# A helical minibinder for an archaeal CheC-like domain

The binder covers a patch of an archaeal CheC-like protein domain where a helix bearing polar and acidic side chains runs beside largely nonpolar strands and loops. Two binder helices lie across this surface.

Target sequence: MIGLHSIEDFGEMELDALKELGNIGVGKAATSLSQMLGRRIEMSVPEAVIVKIPELHKYINAEEMVAGVVTGLEDIENGHSGFLYITFPEKSSKKLAEILLGDSSDEEMVDSTLMEIGNILSSSFCDAAAEMLGIVLLPTPPSFGRDFAIAVIDAVVSQLAEKSDYVVIFETKLEESENEIEALVMLIPNEKFVSYILKLLGMVE

Starting binder: MRKFFLLFQVENQVRQFERFAEKKKRKNLAEIPEKYLDFFKENYGDEDEDYREAYDVFKAELEEIVRKNQ

Predicted structure:
């Protein structure tokens, strides 16, 4: 019987389920990005961790300026399931625009490019995750922001903090080595979705 | 023009629904398109021709998938 569990009580089973989902979803997103850029994209060794929200600054490079693209994840039958959070360092943002548009001098065009990349990545993630889980999972239109990394992620997780001081995070990095492009990808599910993933994967009853 | 963006979303959601319809035995499969269309309207809806065209395409494709799988 699956009961609702507080995030702070998640253990190896919950983290393994999240890693399996994240690997498949972000792996598909990496393939889509590779096809879009015409370049090899590698996914780093992922991590799945439980983080106390006031301690997020210890987990990320809080002083890095990033462009963040945030997408809500919606299970069409069960509602909001979490967020997909993608950040691009400024250097990566410019190089992506140079590859796709041939120019990085217009900040609005760079931002539009990043949102389009985020849209493709989130759609690819949702498509693969939905197939794996046998559900319909859809991304909301992306939200965009430029700020210190801690401020961008705080805006996302503050909505979750109403119920708990903890979040669970699947994190990985997508990299293209020739141009030194990187993107940080975080899957931040809510408690209900993690429990549901376990049920759908047959890890619990 | 945002028509490309809208049709990209339609294509992705149609593909996902097609796999969904093929995989699961369905009680009330015909009721699922309304949920997709409601989601599309809530997130992309507007009073312009691009939205209306994308919506009509989306609805038609969802209905066809239902017909094929019932």
């Amino acid at each position: 019987m699956i009961g609702l569990h507080s995030i702070e009580d998640f253990g190896e089973m919950e983290l393994d389920a999240l890693k399996e989902l994240g690997n498949i979803g972000v792996g598909k997103a990496a393939t889509s990005l590779s096809q879009m850029l015409g370049r090899r994209i590698e996914m780093s060794v992922p991590e799945a961790v439980i983080v106390k929200i006031p301690e997020l600054h210890k987990y990320i490079n809080a002083e890095e300026m990033v462009a963040g693209v945030v997408t809500g994840l919606e299970d069409i039958e069960n509602g909001h399931s979490g967020f997909l959070y993608i950040t691009f360092p400024e250097k990566s943002s410019k190089k992506l625009a140079e590859i796709l548009l041939g120019d990085s001098s217009d900040e609005e065009m760079v931002d539009s490019t990043l949102m389009e990349i985020g849209n493709i990545l989130s759609s690819s993630f949702c498509d693969a995750a939905a197939e794996m889980l046998g559900i319909v999972l859809l991304p909301t239109p992306p939200s965009f922001g430029r700020d210190f990394a801690i401020a961008v992620i705080d805006a996302v997780v503050s909505q979750l903090a109403e119920k708990s001081d903890y979040v669970v995070i699947f994190e990985t990095k997508l990299e293209e080595s020739e141009n030194e492009i990187e993107a940080l990808v975080m899957l931040i599910p809510n408690e209900k979705f993690v429990s549901y993933i376990l049920k759908l994967l047959g890890m619990v009853e | 023009m945002r028509k490309f963006f809208l049709l990209f979303q339609v294509e992705n959601q149609v593909r996902q629904f097609e796999r969904f319809a093929e995989k699961k035995k369905r009680k009330n499969l015909a009721e699922i398109p309304e949920k997709y269309l409601d989601f599309f309207k809530e997130n992309y809806g507007d009073e312009d021709e691009d939205y209306r065209e994308a919506y009509d395409v989306f609805k038609a494709e969802l209905e066809e998938i239902v017909r094929k799988n019932q």

All structures here are predicted, and each binding verdict is computed from them rather than measured. Every design is built from, and compared with, the best so far, called the incumbent. Replacements are always in the binder, and residues numbered above 70 are always the target's.

Design 1. The Phe8Ser, Arg19Ala and Tyr36Phe variant, modelled with the target, is seemingly no different as a binder. The first helix gives up Phe8's packing against the target's Ile120 and Ser123, along with Arg19's salt bridge to Asp127. On the second helix, Phe36 keeps Val136 and Leu138 but leaves Ile76. A new hydrogen bond from Gln16 to Asp127 may partly compensate. The starting design remains the incumbent.

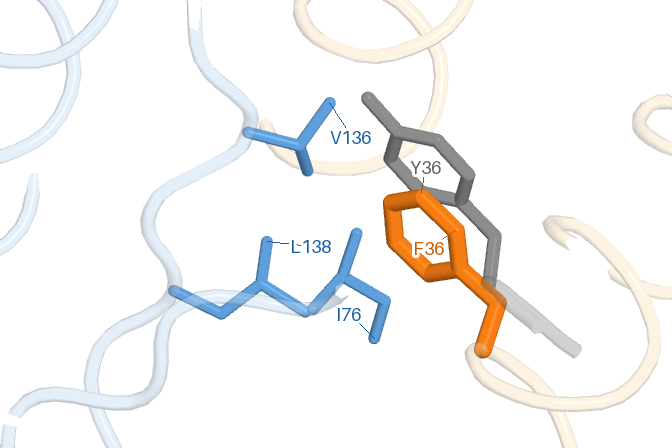
Tyr36Phe beside Ile76, Val136 and Leu138, with the old side chain gray, the new one orange and target residues blue. These views use one predicted model apiece and draw its polar contacts as dashes; the text follows the consensus of the predictions, so the two can differ.

Design 2. With Phe8His, Lys35Arg and Phe39Pro, the predicted complex seems more loosely bound. No reliable pose emerges, so new contacts cannot be read. Phe8 originally meets Ile120 and Ser123, Lys35 meets Ile76, and Phe39 meets Glu74 and Leu138. Proline is a plausible culprit because it disrupts helices, but it is not tested alone.

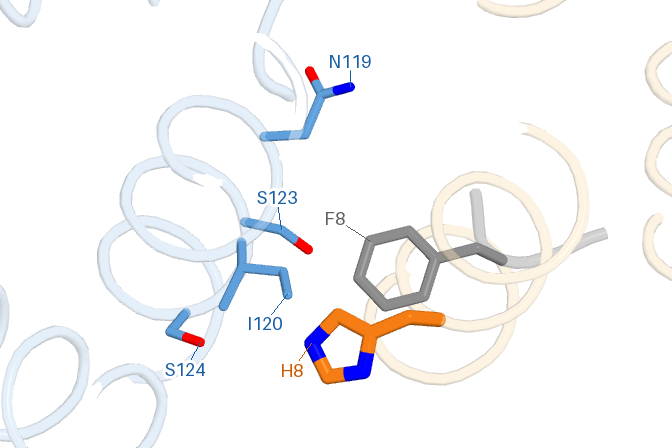
Phe8His near the target's Asn119, Ile120 and Ser123.

Design 3. Arg19Pro, Ile32Phe and Tyr36Asn give a binder predicted to be looser than the incumbent. Its placement is again uncertain. Proline enters the first helix where arginine paired with Asp127, phenylalanine adds bulk near Glu77, and small, polar asparagine replaces a ring lying against Ile76, Val136 and Leu138. Any of these could hurt.

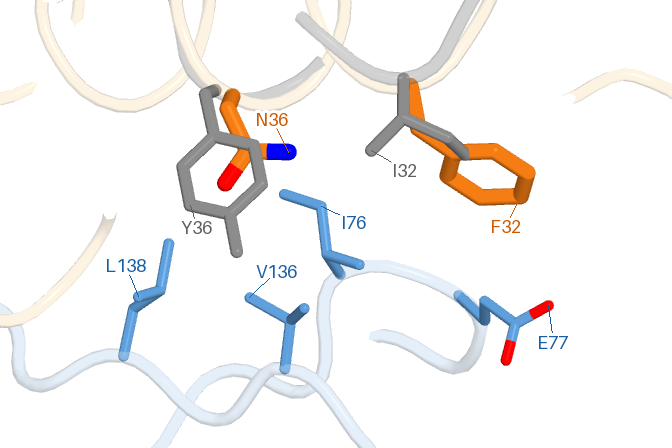
Tyr36Asn and Ile32Phe with the target's Ile76, Glu77, Val136 and Leu138.

Design 4. If you make Phe5Tyr and Lys35Leu, predicted binding stays put. Tyr5 still rests on the target's Asn119, and Leu35 on Ile76. Leucine presumably supplies the hydrocarbon contact that lysine's long stem provided. Neither replacement is kept.

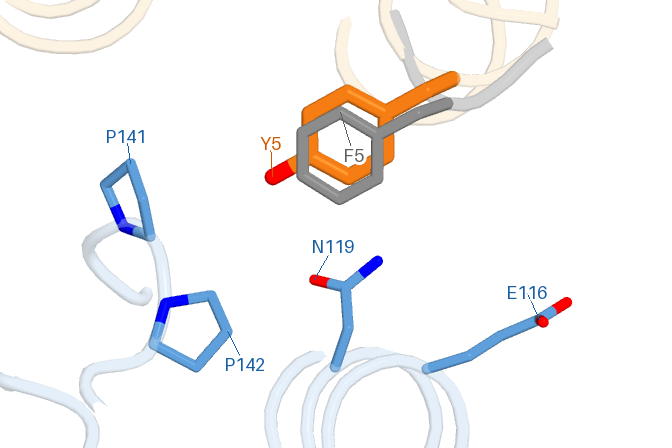
Phe5Tyr near the target's Glu116, Asn119 and Pro142.

Design 5. Phe20His with Tyr44Phe is probably a neutral change in predicted binding. The smaller, more polar His20 retains Val136 but loses Ile135, while Phe44 meets Pro141 as tyrosine did. Elsewhere Arg19 gains a hydrogen bond to the backbone of Asp127, and Tyr36 leaves Leu138. These shifts may cancel, and the incumbent stands.

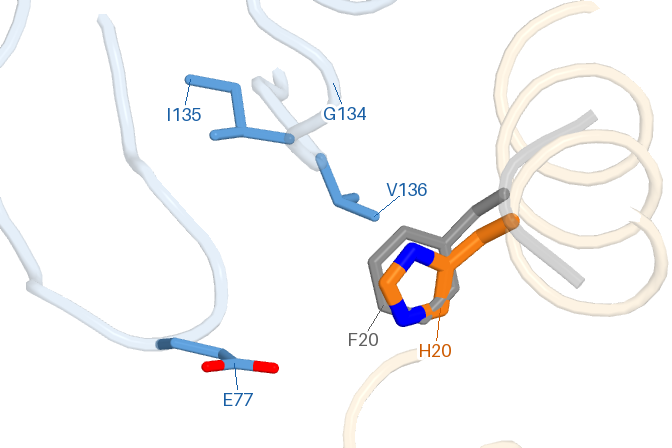
Phe20His beside the target's Ile135 and Val136.

Design 6. The Ile32Met and Tyr36Phe variant is, as modelled, a much stronger binder. Met32 grazes Ile76 as well as Glu77, and Phe36 preserves tyrosine's contacts with Ile76, Val136 and Leu138. The binder's Arg19 and Arg26 gain hydrogen bonds to the backbone of Asp127 and Gly134, respectively. Flexible methionine and a ring without a hydroxyl may settle better on this greasy patch, though such modest changes hardly explain so large a gain. Both are carried into the new incumbent.

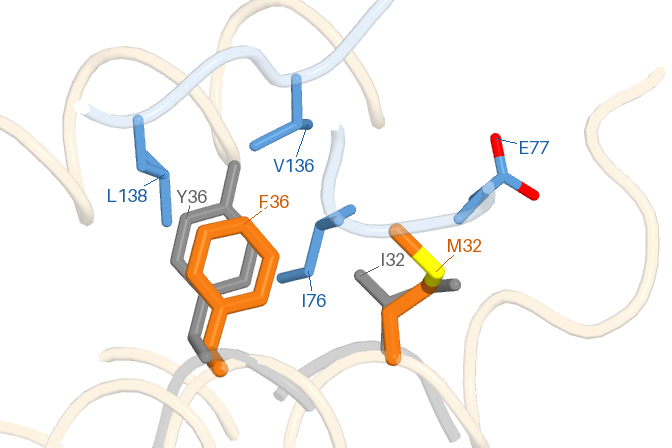
Tyr36Phe and Ile32Met with the target's Ile76, Glu77, Val136 and Leu138.

Design 7. With Gln9Glu and Lys35Ile, the modelled complex seems far more loosely bound. On the first helix, Glu9 trades glutamine's hydrogen bond to Asn119 for one to Ser123 and touches Pro139. Ile35 still meets Ile76, but Phe36 loses Leu138, and Arg26 abandons Gly134 for a salt bridge to Glu77. Adding a negative charge and removing a positive one may suit this acidic surface poorly, although removing lysine is tolerated in design 4.

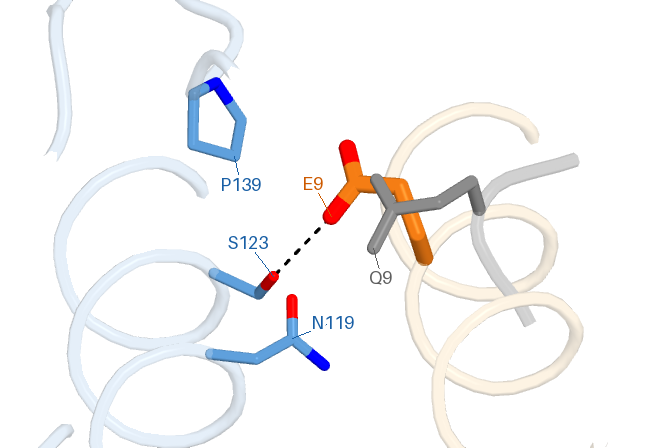
Gln9Glu near the target's Asn119, Ser123 and Pro139.

Design 8. Gln16Trp and Asn43Ala yield a binder predicted to be far looser than the incumbent. It has no dependable pose. In the incumbent, Gln16 lies against Ala130 and hydrogen-bonds to the backbone of Leu137, while Asn43 touches Pro141. Tryptophan may be too bulky to take glutamine's place, though alanine could share the blame.

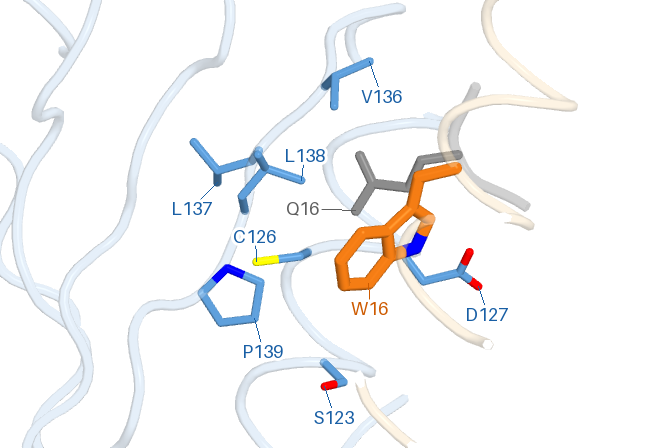
Gln16Trp among the target's Cys126, Asp127, Leu137 and Leu138.

Design 9. If you make Gln16Ser and Phe20Leu, predicted binding drops steeply. Ser16 only brushes Val136 and Leu138, apparently too short to reach the backbone of Leu137. Leu20 keeps Val136, but Arg26 loses its bond to Gly134. Together with design 8, this suggests that glutamine's length and amide both matter.

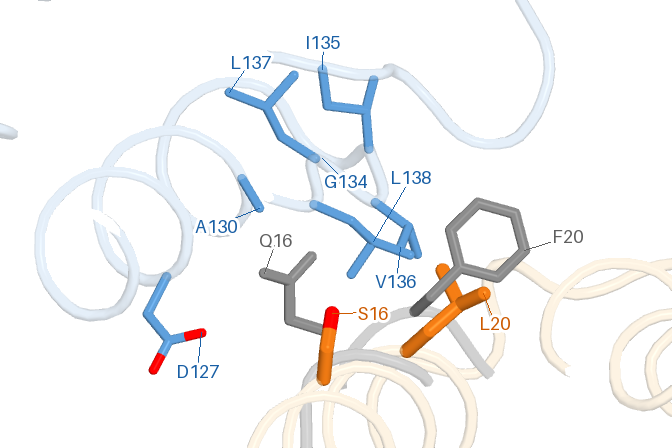
Gln16Ser and Phe20Leu near the target's Ala130, Val136, Leu137 and Leu138.

Design 10. Gln13Phe with Arg19Ala is probably neutral for predicted binding. On the first helix, Phe13 extends glutamine's contact with Leu138 to Pro139, while Ala19 gives up Asp127 and Glu131. New hydrogen bonds join Asn12 to Ser123, Gln16 to Asp127 and Tyr44 to the backbone of Pro139, but Phe8 leaves Ser123. Gains may be masking losses, and the incumbent is unchanged.

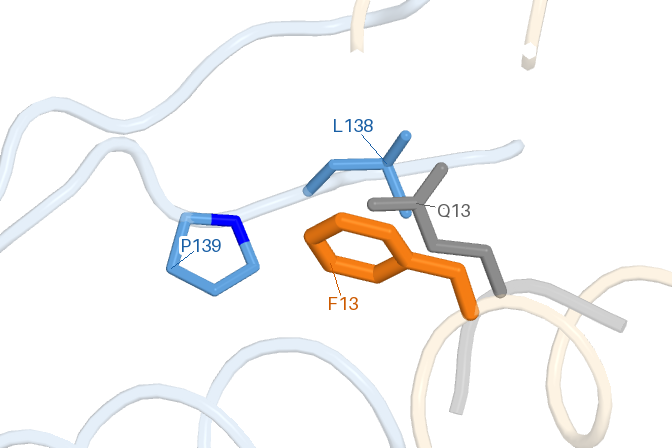
Gln13Phe beside the target's Leu138 and Pro139.

Design 11. The Phe5Arg, Gln13Met and Phe39Leu variant is seemingly a much weaker binder in the model. Arg5 exchanges packing on Asn119 for a salt bridge to Glu116. Met13 and Leu39 both retain Leu138, but Leu39 no longer reaches Glu74, and Arg26 releases Gly134. The new charge pair may not repay the removal of broad aromatic surfaces.

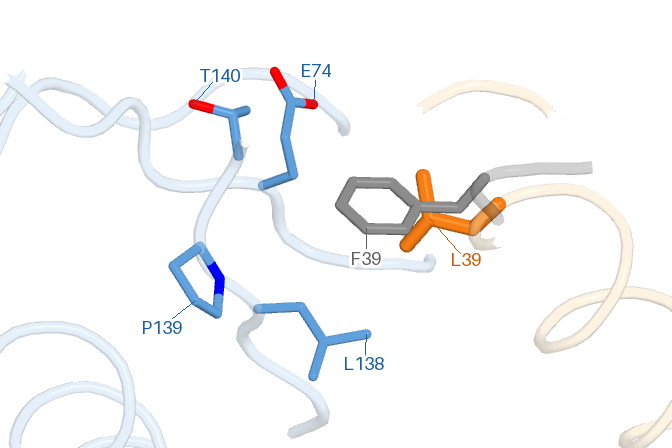
Phe39Leu near the target's Glu74 and Leu138.

Design 12. With Phe4Ala, Asn12Gly and Gln13Phe, the predicted complex seems more tightly bound. Position 4 has no lasting target contact, and position 12 only skims Ser123, before or after. Phe13 again spans Leu138 and Pro139, Tyr44 hydrogen-bonds to the backbone of Pro139 and Thr140, and Met32 settles onto Ile76. Arg19 loses its backbone bond but, unlike in design 10, keeps its salt bridge. A ring plausibly suits the nonpolar leucine and proline, though its contribution is not isolated. All three replacements enter the incumbent.

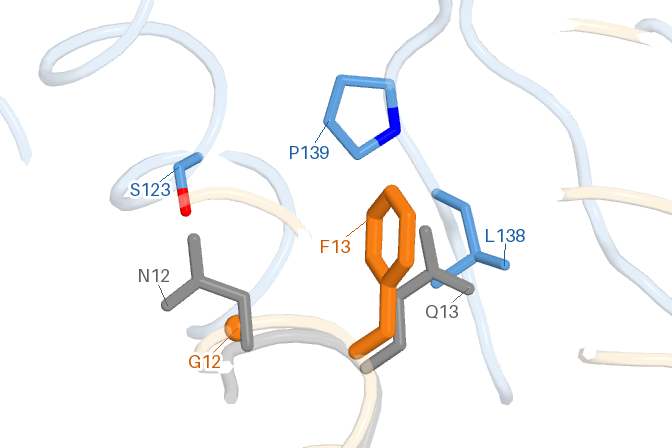
Gln13Phe and Asn12Gly with the target's Ser123, Leu138 and Pro139.

Design 13. Met1Ser, Lys23Arg and Lys25Asp give a binder predicted to be tighter than the incumbent. Loop positions 1 and 25 make no steady contact in either form, and Arg23, on the first helix, just reaches Glu131. Arg19 regains its bond to the backbone of Asp127 and adds a salt bridge to Glu131, while Met32 rests against Glu77. The benefit therefore looks indirect, and all three replacements are kept.

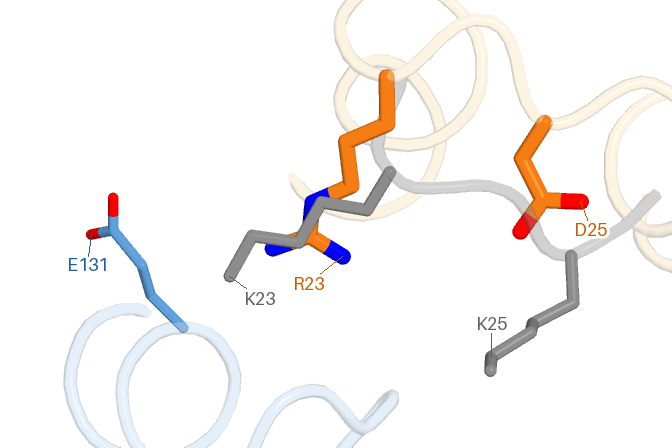
Lys23Arg and Lys25Asp, shown with the target's Glu131.

Design 14. If you make Phe13Tyr and Tyr44Phe, predicted binding goes down. Tyr13 keeps its packing and hydrogen-bonds to the backbone of Pro139. Phe44 retains only Pro141, having no hydroxyl for the backbone of Pro139 and Thr140, and Arg19 loses its salt bridge to Glu131. Tyr44Phe is tolerated in design 5, before those backbone bonds appear, so the hydroxyl's value probably depends on its surroundings.

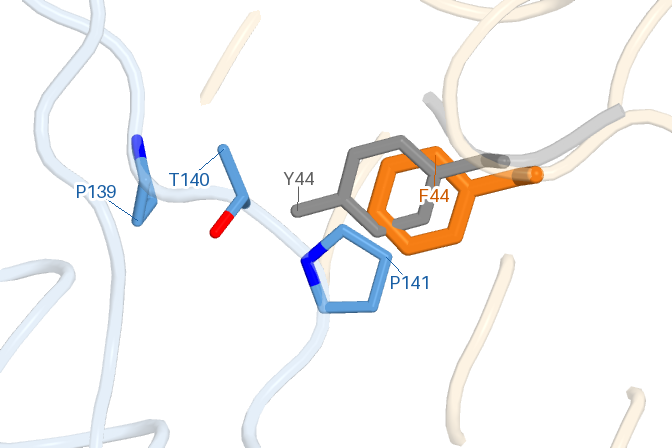
Tyr44Phe beside the target's Pro139, Thr140 and Pro141.

Design 15. Gln16His with Arg19Lys is predicted to make a far worse binder. His16 bonds to Asp127 and touches Leu138 but forfeits the backbone of Leu137. Lys19 pairs with Glu131 alone, whereas arginine's broad guanidinium also engages Asp127. Since designs 1 and 10 tolerate losing arginine, suspicion leans toward position 16.

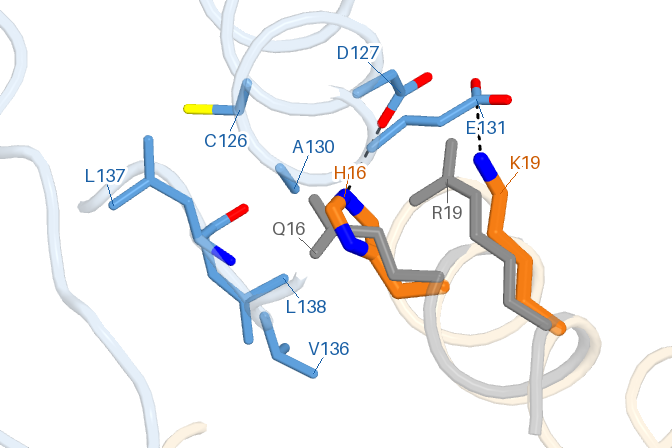
Gln16His and Arg19Lys near the target's Asp127, Glu131, Leu137 and Leu138.

Design 16. The Phe8Ala, Phe13Asn and Arg19Ala variant, modelled in the complex, is seemingly a much weaker binder. Ala8 leaves Ile120 and Ser123 and scarcely reaches Asn119, Asn13 loses Pro139, and Ala19 drops both acidic partners. Phe5 also leaves Asn119, and Gln16's new bond to Asp127 apparently cannot compensate. Design 1 tolerates similar trimming at 8 and 19, so the cause may be losing Phe13 as well, or the changed background.

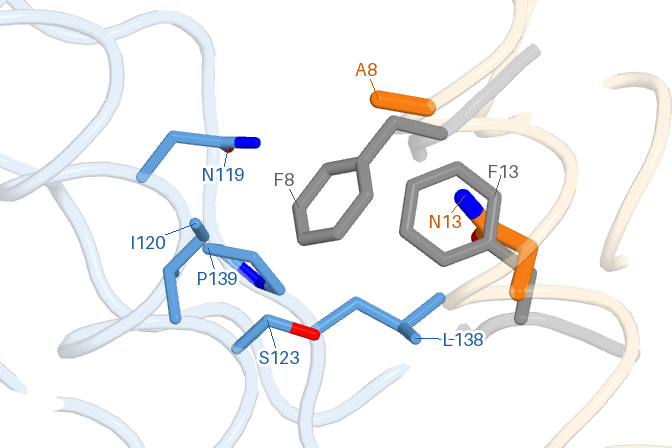
Phe8Ala and Phe13Asn with the target's Asn119, Ile120, Ser123, Leu138 and Pro139.

The best overall is design 13, which has a confidently modelled interface and is predicted to bind far better than the start. It carries Met1Ser, Phe4Ala, Asn12Gly, Gln13Phe, Lys23Arg, Lys25Asp, Ile32Met and Tyr36Phe.

Final binder: SRKAFLLFQVEGFVRQFERFAERKDRKNLAEMPEKFLDFFKENYGDEDEDYREAYDVFKAELEEIVRKNQ

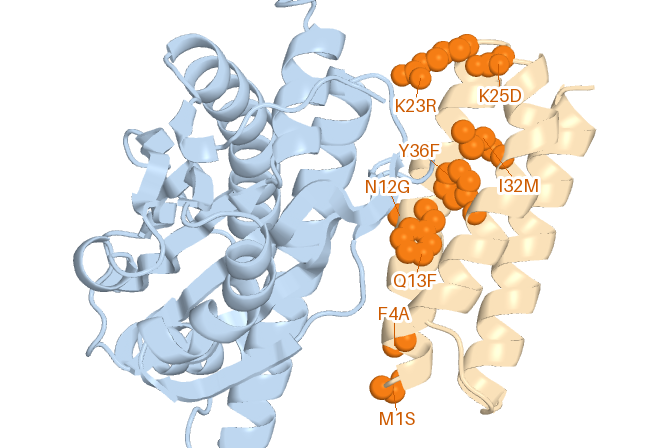
The final complex, with the target pale blue, the binder pale orange and side chains that differ from the start as orange spheres.

For this target, the predictions favor broad nonpolar cover of Ile76, Val136, Leu138 and Pro139, supplied by the binder's Phe13, Phe20, Met32, Phe36 and Phe39, with the rings of Phe5 and Phe8 against the target helix around Asn119. They favor polar groups that reach the target's backbone: Gln16 to Leu137 and, with Phe13 present, Tyr44 to Pro139 and Thr140. Positive side chains complement the acidic residues, with Arg15 and Arg19 at Asp127, Arg19 also at Glu131, and Lys35 at Glu77, although Arg19 is sometimes dispensable.

Because replacements come in groups, the cautions are inferences. The predictions argue against replacing Gln16, putting proline in either helix, introducing an acid at position 9, or shrinking several interface rings at once.